# Side-chain choices in a minibinder against IGFBP-3

The target is the N-terminal domain of mouse insulin-like growth factor-binding protein 3: PVVRCEPCDARALSQCAPPPTAPACTELVREPGCGCCLTCALREGDACGVYTERCGTGLRCQPRPAEQYPLRALLNGRGFCANA

The starting design is a 93-residue helical minibinder: SAEETLRMLRKKAIAMVEFLEDLGFINEKQRRDEVKVVNKAKNSKELLDRFHKFAKKVFANRPSNFQEFKREFIKAVKKLKAAGEINFDVDLN

Predicted starting complex, target first:
Amino acid sequence: PVVRCEPCDARALSQCAPPPTAPACTELVREPGCGCCLTCALREGDACGVYTERCGTGLRCQPRPAEQYPLRALLNGRGFCANA
Amino acid sequence: SAEETLRMLRKKAIAMVEFLEDLGFINEKQRRDEVKVVNKAKNSKELLDRFHKFAKKVFANRPSNFQEFKREFIKAVKKLKAAGEINFDVDLN
Repeated sequence: PVVRCEPCDARALSQCAPPPTAPACTELVREPGCGCCLTCALREGDACGVYTERCGTGLRCQPRPAEQYPLRALLNGRGFCANA
Repeated sequence: SAEETLRMLRKKAIAMVEFLEDLGFINEKQRRDEVKVVNKAKNSKELLDRFHKFAKKVFANRPSNFQEFKREFIKAVKKLKAAGEINFDVDLN
């Protein structure tokens, strides 16, 4: 399936910084927003938001339960990765 | 440059649209449609004006969420202007 973002061809991928490797990084995920580069997935409990790296497999970025302004928190990176 | 700014704004807008789907504010079709709209925007003004209208529709029945979005959107626009990335006002109506 074709995505209408910029294609992730060899030229685009060559412009990415090398992704971190084990043991510092246990899972790679594509950056958000139709980006081409691989980033280290955030782990359970890590801070996350709309513009941060994505949470790893099985996790979702969620506002903290006591958050008064949950959408603002997520836009500002104050969510956390938790089991979906 | 203007082109670099537009590219960065498209990426940020698409990240937000993907996140709205994850949160359940929009479904897959709405996400796919809005991604197409974002990619068709010819310049940063069109993109920002259009995205504000999209968010207004998404949050039409959720005024507190819309106020959260609007506050952060206005703050982001002010930062773009202060950095010289844009030189126009965004339509907030």

The site includes the target's N-terminal residues P1 to C5, loops around G33 and V50, a strand carrying R60 and C61, and a helix running from P70 to N76. All structures and binding effects here are inferred by computation, not observed in experiments. Mutations are always in the binder, and each candidate is built on the running best and compared with it.

## The central loops and the target helix

What happens with I to Y at position 14, A to Y at position 15, F to V at position 19 and R to E at position 71?

Result: The candidate ranks far worse, and the start remains the running best. In binder helix 1, F19 lies against target G49, V50, C61 and L74, whereas valine reaches only L74. Tyrosine at 15 meets target G49 and V50 in place of P32 and Y51, and the binder shifts. Y14 keeps its predecessor's partners, and E71 gains a salt bridge to target R72. Misplaced hydrophobic bulk is a plausible cause, though no mutation is isolated.

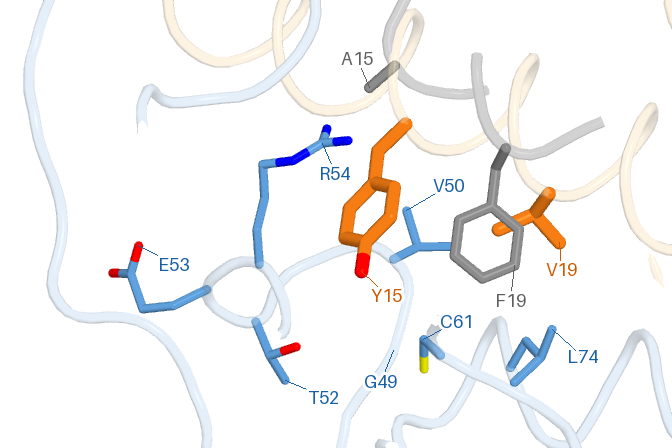
A to Y at position 15 and F to V at position 19, with old side chains gray, new ones orange, and target residues including G49, V50, C61 and L74 blue. Throughout, dashed lines are the polar contacts of just the one model drawn; a bond that most other predictions lack is treated as absent in the text.

What about I to S at position 14, F to W at position 59 and E to K at position 68?

Result: Predicted binding is greatly reduced, and the mutations are dropped. The binder cannot be placed reliably, so only the old contacts offer clues. I14 touches target G33 and C34, F59 touches target L71, and E68 hydrogen-bonds to the backbone of target L71 and R72. Backbone amides at the start of a helix favor an acceptor, which a lysine side chain cannot supply.

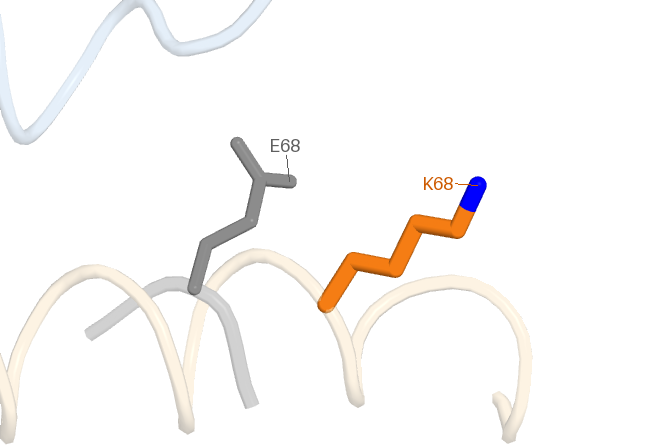
E to K at position 68, with the old binder overlaid on the new pose and no target residue near enough to draw.

How does the design fare with A to I at position 15, M to L at position 16 and E to Q at position 68?

Result: It ranks slightly better and becomes the running best. I15 adds target G33 and V50 to alanine's partners, P32 and Y51, perhaps filling the space between the loops more fully. L16 keeps contact with target V50 and L75. Q68 preserves the hydrogen bonds to the target backbone, suggesting that they need no negative charge.

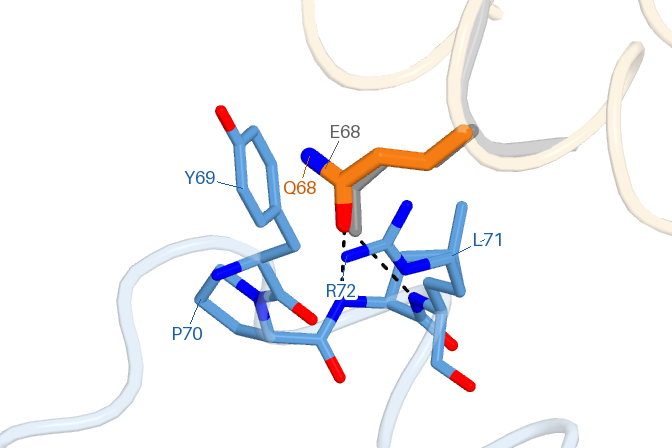
E to Q at position 68, beside target Y69, P70, L71 and R72.

What does E to W at position 72 do alone?

Result: Predicted binding is essentially unchanged, so glutamate stays. In binder helix 4, tryptophan trades a hydrogen bond to target N76 for one to the backbone of target L75, and reaches target Y51. Binder I14, L16 and F19 each lose some contact, which may offset the gains.

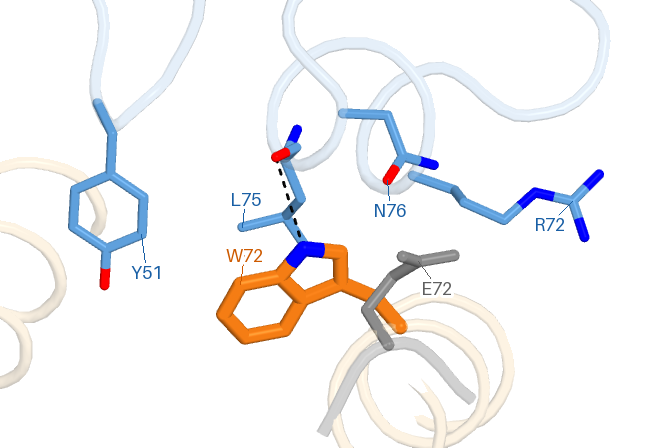
E to W at position 72, with target Y51, R72, L75 and N76.

## The N-terminal segment and the flanks of the site

What follows from R to Q at position 7, L to Q at position 23 and N to L at position 39?

Result: The set is predicted to stabilize the complex and is carried forward. Positions 7 and 39 had no lasting contacts in the running best. Now Q7 hydrogen-bonds to the backbone of target V3, and L39, in binder helix 2, rests on target V3 and C5. Q23 exchanges contact with target L74 for a hydrogen bond to the backbone of target C61. Amides suit exposed backbone and leucine suits nonpolar neighbors, so any of the three may contribute.

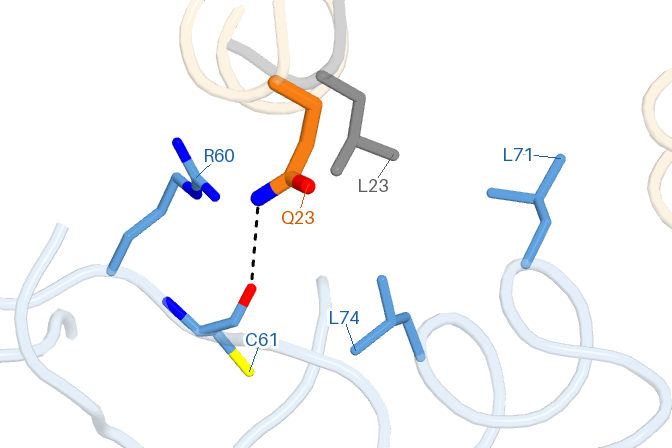
L to Q at position 23, near target R60, C61, L71 and L74.

Where do V to I at position 35, H to Y at position 52, N to L at position 65 and R to E at position 71 lead?

Result: Predicted binding is slightly improved, and all four are kept. I35 extends from target C5 to C34, and L65 settles against target L71, which asparagine only grazed. E71 replaces a like-charge pairing with a salt bridge to target R72. Position 52 makes no consistent contact either way. Closer packing and matched charge probably share the credit.

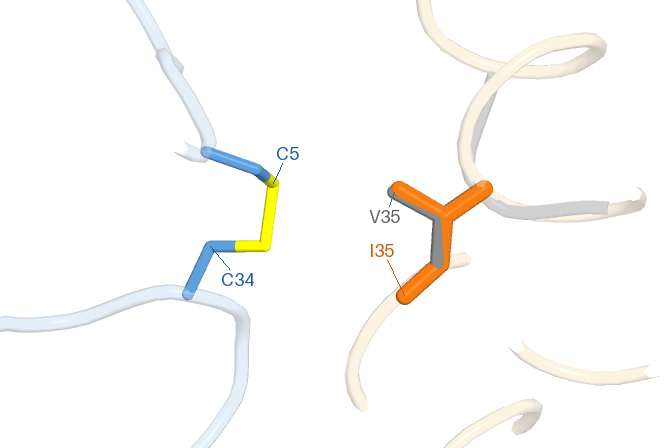
V to I at position 35, beside target C5 and C34.

## Along binder helix 1 and its neighbors

What is the effect of Q to R at position 7, I to A at position 15, F to L at position 19 and Q to H at position 23?

Result: This candidate ranks slightly worse and is set aside. R7 gives up the bond to target V3 for a salt bridge with target E6, but sits near the positive target R11. A15 loses target V50. L19 retains phenylalanine's partners and H23 retains the bond to target C61, making positions 7 and 15 the likelier causes.

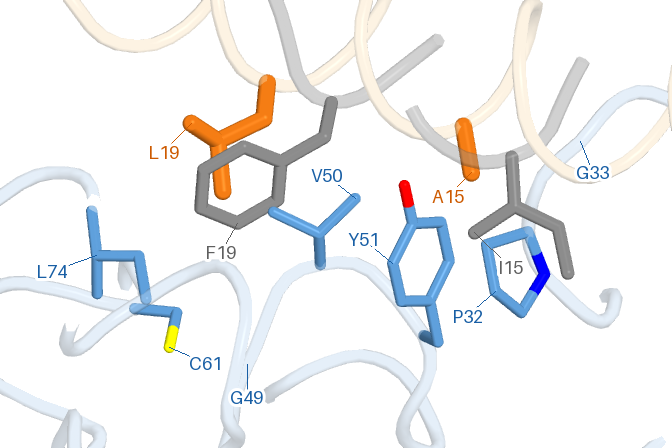
I to A at position 15 and F to L at position 19, with target residues including P32, V50, Y51 and L74.

And I to T at position 14, Q to Y at position 23, I to Y at position 35 and E to Y at position 71?

Result: The ranking is about level, and the running best stands. T14 loses some packing but hydrogen-bonds to the backbone of target C34. Y23 keeps the bond to target C61 and adds contact with target R60, while Y35 keeps isoleucine's partners. Y71 touches target R72 without a salt bridge. Gains and losses may cancel.

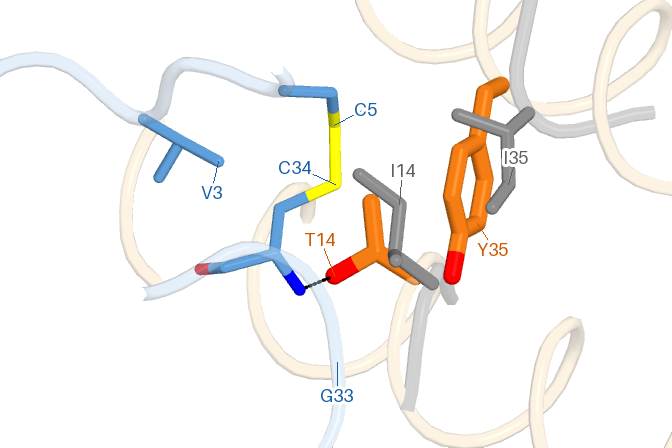
I to T at position 14 and I to Y at position 35, with target V3, C5, G33 and C34.

How does R to K at position 10 compare?

Result: It is predicted to boost binding slightly and joins the running best. Both side chains merely brush target V3. Elsewhere, binder L39 gains target R4 and binder L16 loses target L75. These contacts do not clearly explain the gain.

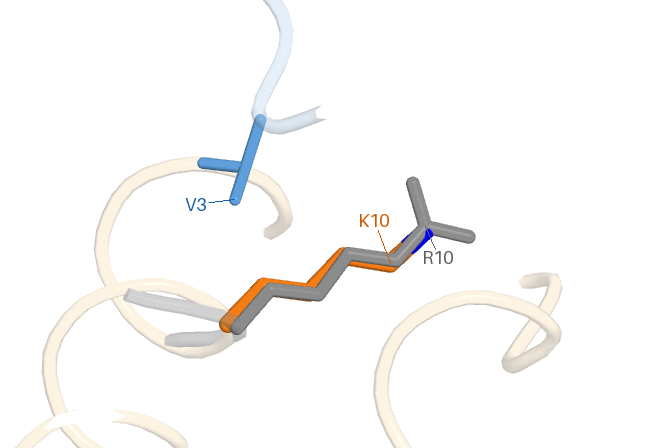
R to K at position 10, near target V3.

## Around target Y51, C61 and R72

What comes of K to F at position 12, E to N at position 18 and E to Y at position 72?

Result: Together they are predicted to diminish binding, and none is kept. Binder E18 hydrogen-bonds to the backbone of target G33 and C34, but the shorter asparagine holds only G33. Binder K11 also loses its bonds to that loop. Y72 forfeits the salt bridge to target R72 and the hydrogen bond to target N76. Since F12 preserves the contacts with target Y51, the lost polar interactions are the likelier explanation.

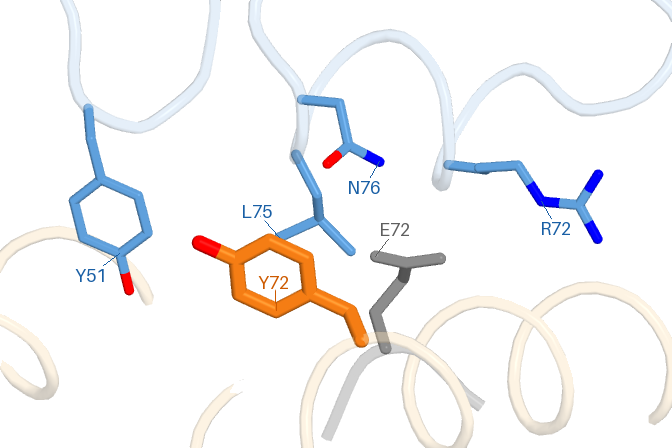
E to Y at position 72, with target Y51, R72, L75 and N76.

What about Q to H at position 23, F to W at position 69 and K to E at position 78?

Result: Predicted binding is about the same, leaving the running best in place. H23 maintains the bond to target C61 and leans on target R60. Either aromatic at 69 only skims target L71 and L75, and position 78 has no stable target partner.

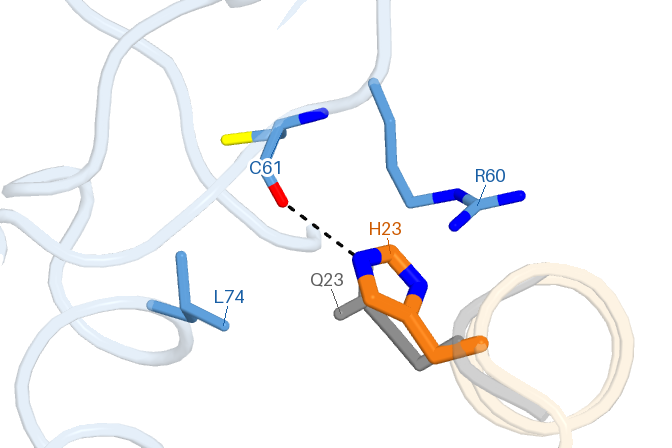
Q to H at position 23, beside target R60, C61 and L74.

How does the complex respond to K to M at position 12?

Result: The candidate ranks about the same, and lysine stays. Both residues lie against target Y51 and hydrogen-bond to it through their own backbone. The lysine's charge therefore seems dispensable.

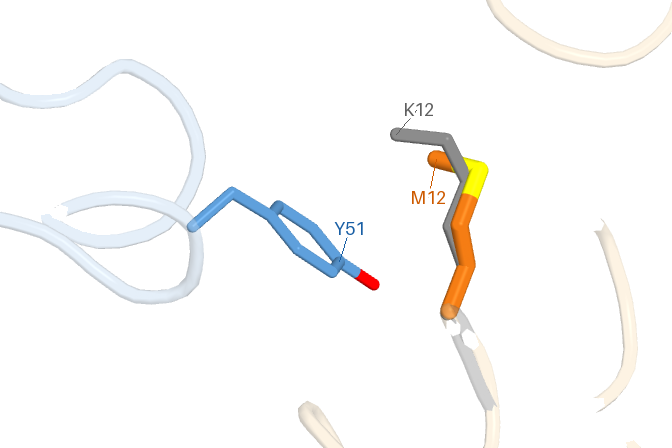
K to M at position 12, against target Y51.

What happens with R to K at position 32, A to V at position 55, E to D at position 71 and D to E at position 89?

Result: Predicted binding is effectively unchanged, and the set is not adopted. Of these positions, only 71 consistently meets the target, and aspartate preserves its salt bridge with target R72.

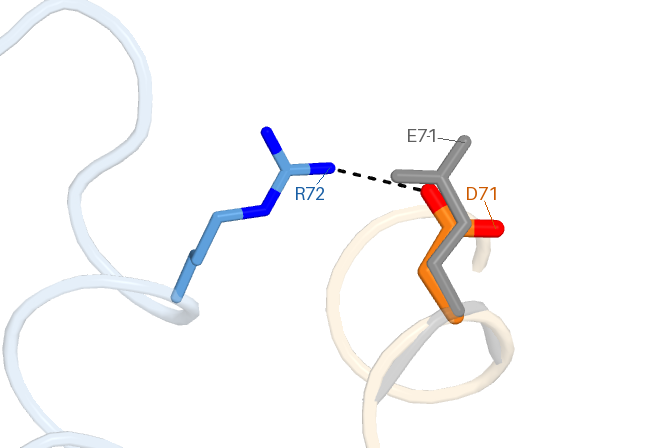
E to D at position 71, beside target R72.

What do K to W at position 12, Q to W at position 23 and E to I at position 72 bring?

Result: They are predicted to destabilize the complex greatly, so the running best holds. W12 adds a hydrogen bond to target Y51, and W23 spreads over target R60, Q62, P63 and L74 while still bonding to C61. However, I72 loses the polar links to target R72 and N76, and binder L16, L39 and L65 lose packing. The bulky rings may disturb the wider fit, although the contacts do not settle why the drop is so large.

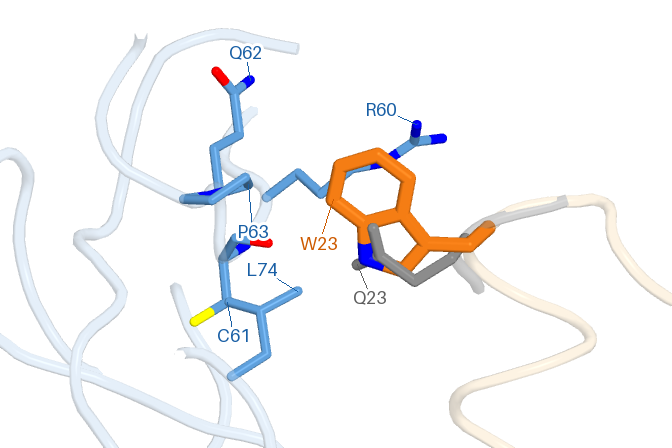
Q to W at position 23, with target R60, C61, Q62, P63 and L74.

## The whole interface

The best design overall ranks far better than the start and has a confidently predicted interface: SAEETLQMLKKKAIILVEFLEDQGFINEKQRRDEIKVVLKAKNSKELLDRFYKFAKKVFANRPSLFQQFKEEFIKAVKKLKAAGEINFDVDLN

It carries Q7, K10, I15, L16, Q23, I35, L39, Y52, L65, Q68 and E71 in place of the starting residues.

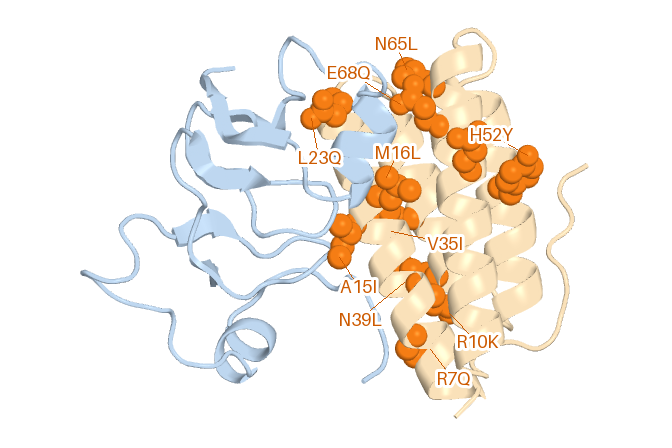
The final complex, with the target pale blue, the binder pale orange and side chains that differ from the start as orange spheres.

The predictions favor fitted hydrophobic side chains: binder I14, I15, L16 and F19 across the central loops, I35 and L39 toward target C34 and the N-terminal segment, and F59 and L65 on target L71. Around these, they favor polar groups that bond to the target backbone, at binder Q7, K11, E18, Q23 and Q68. Acidic residues at binder 71 and 72 suit target R72, although tryptophan at 72 and tyrosine at 71 appear in candidates that rank level.

Most of the evidence comes from combined mutations, so the cautions are tentative. The predictions disfavor tyrosine at 15 paired with valine at 19, lysine at 68, a shortened side chain at 18, and sets that add aromatic bulk while leaving position 72 without a polar contact.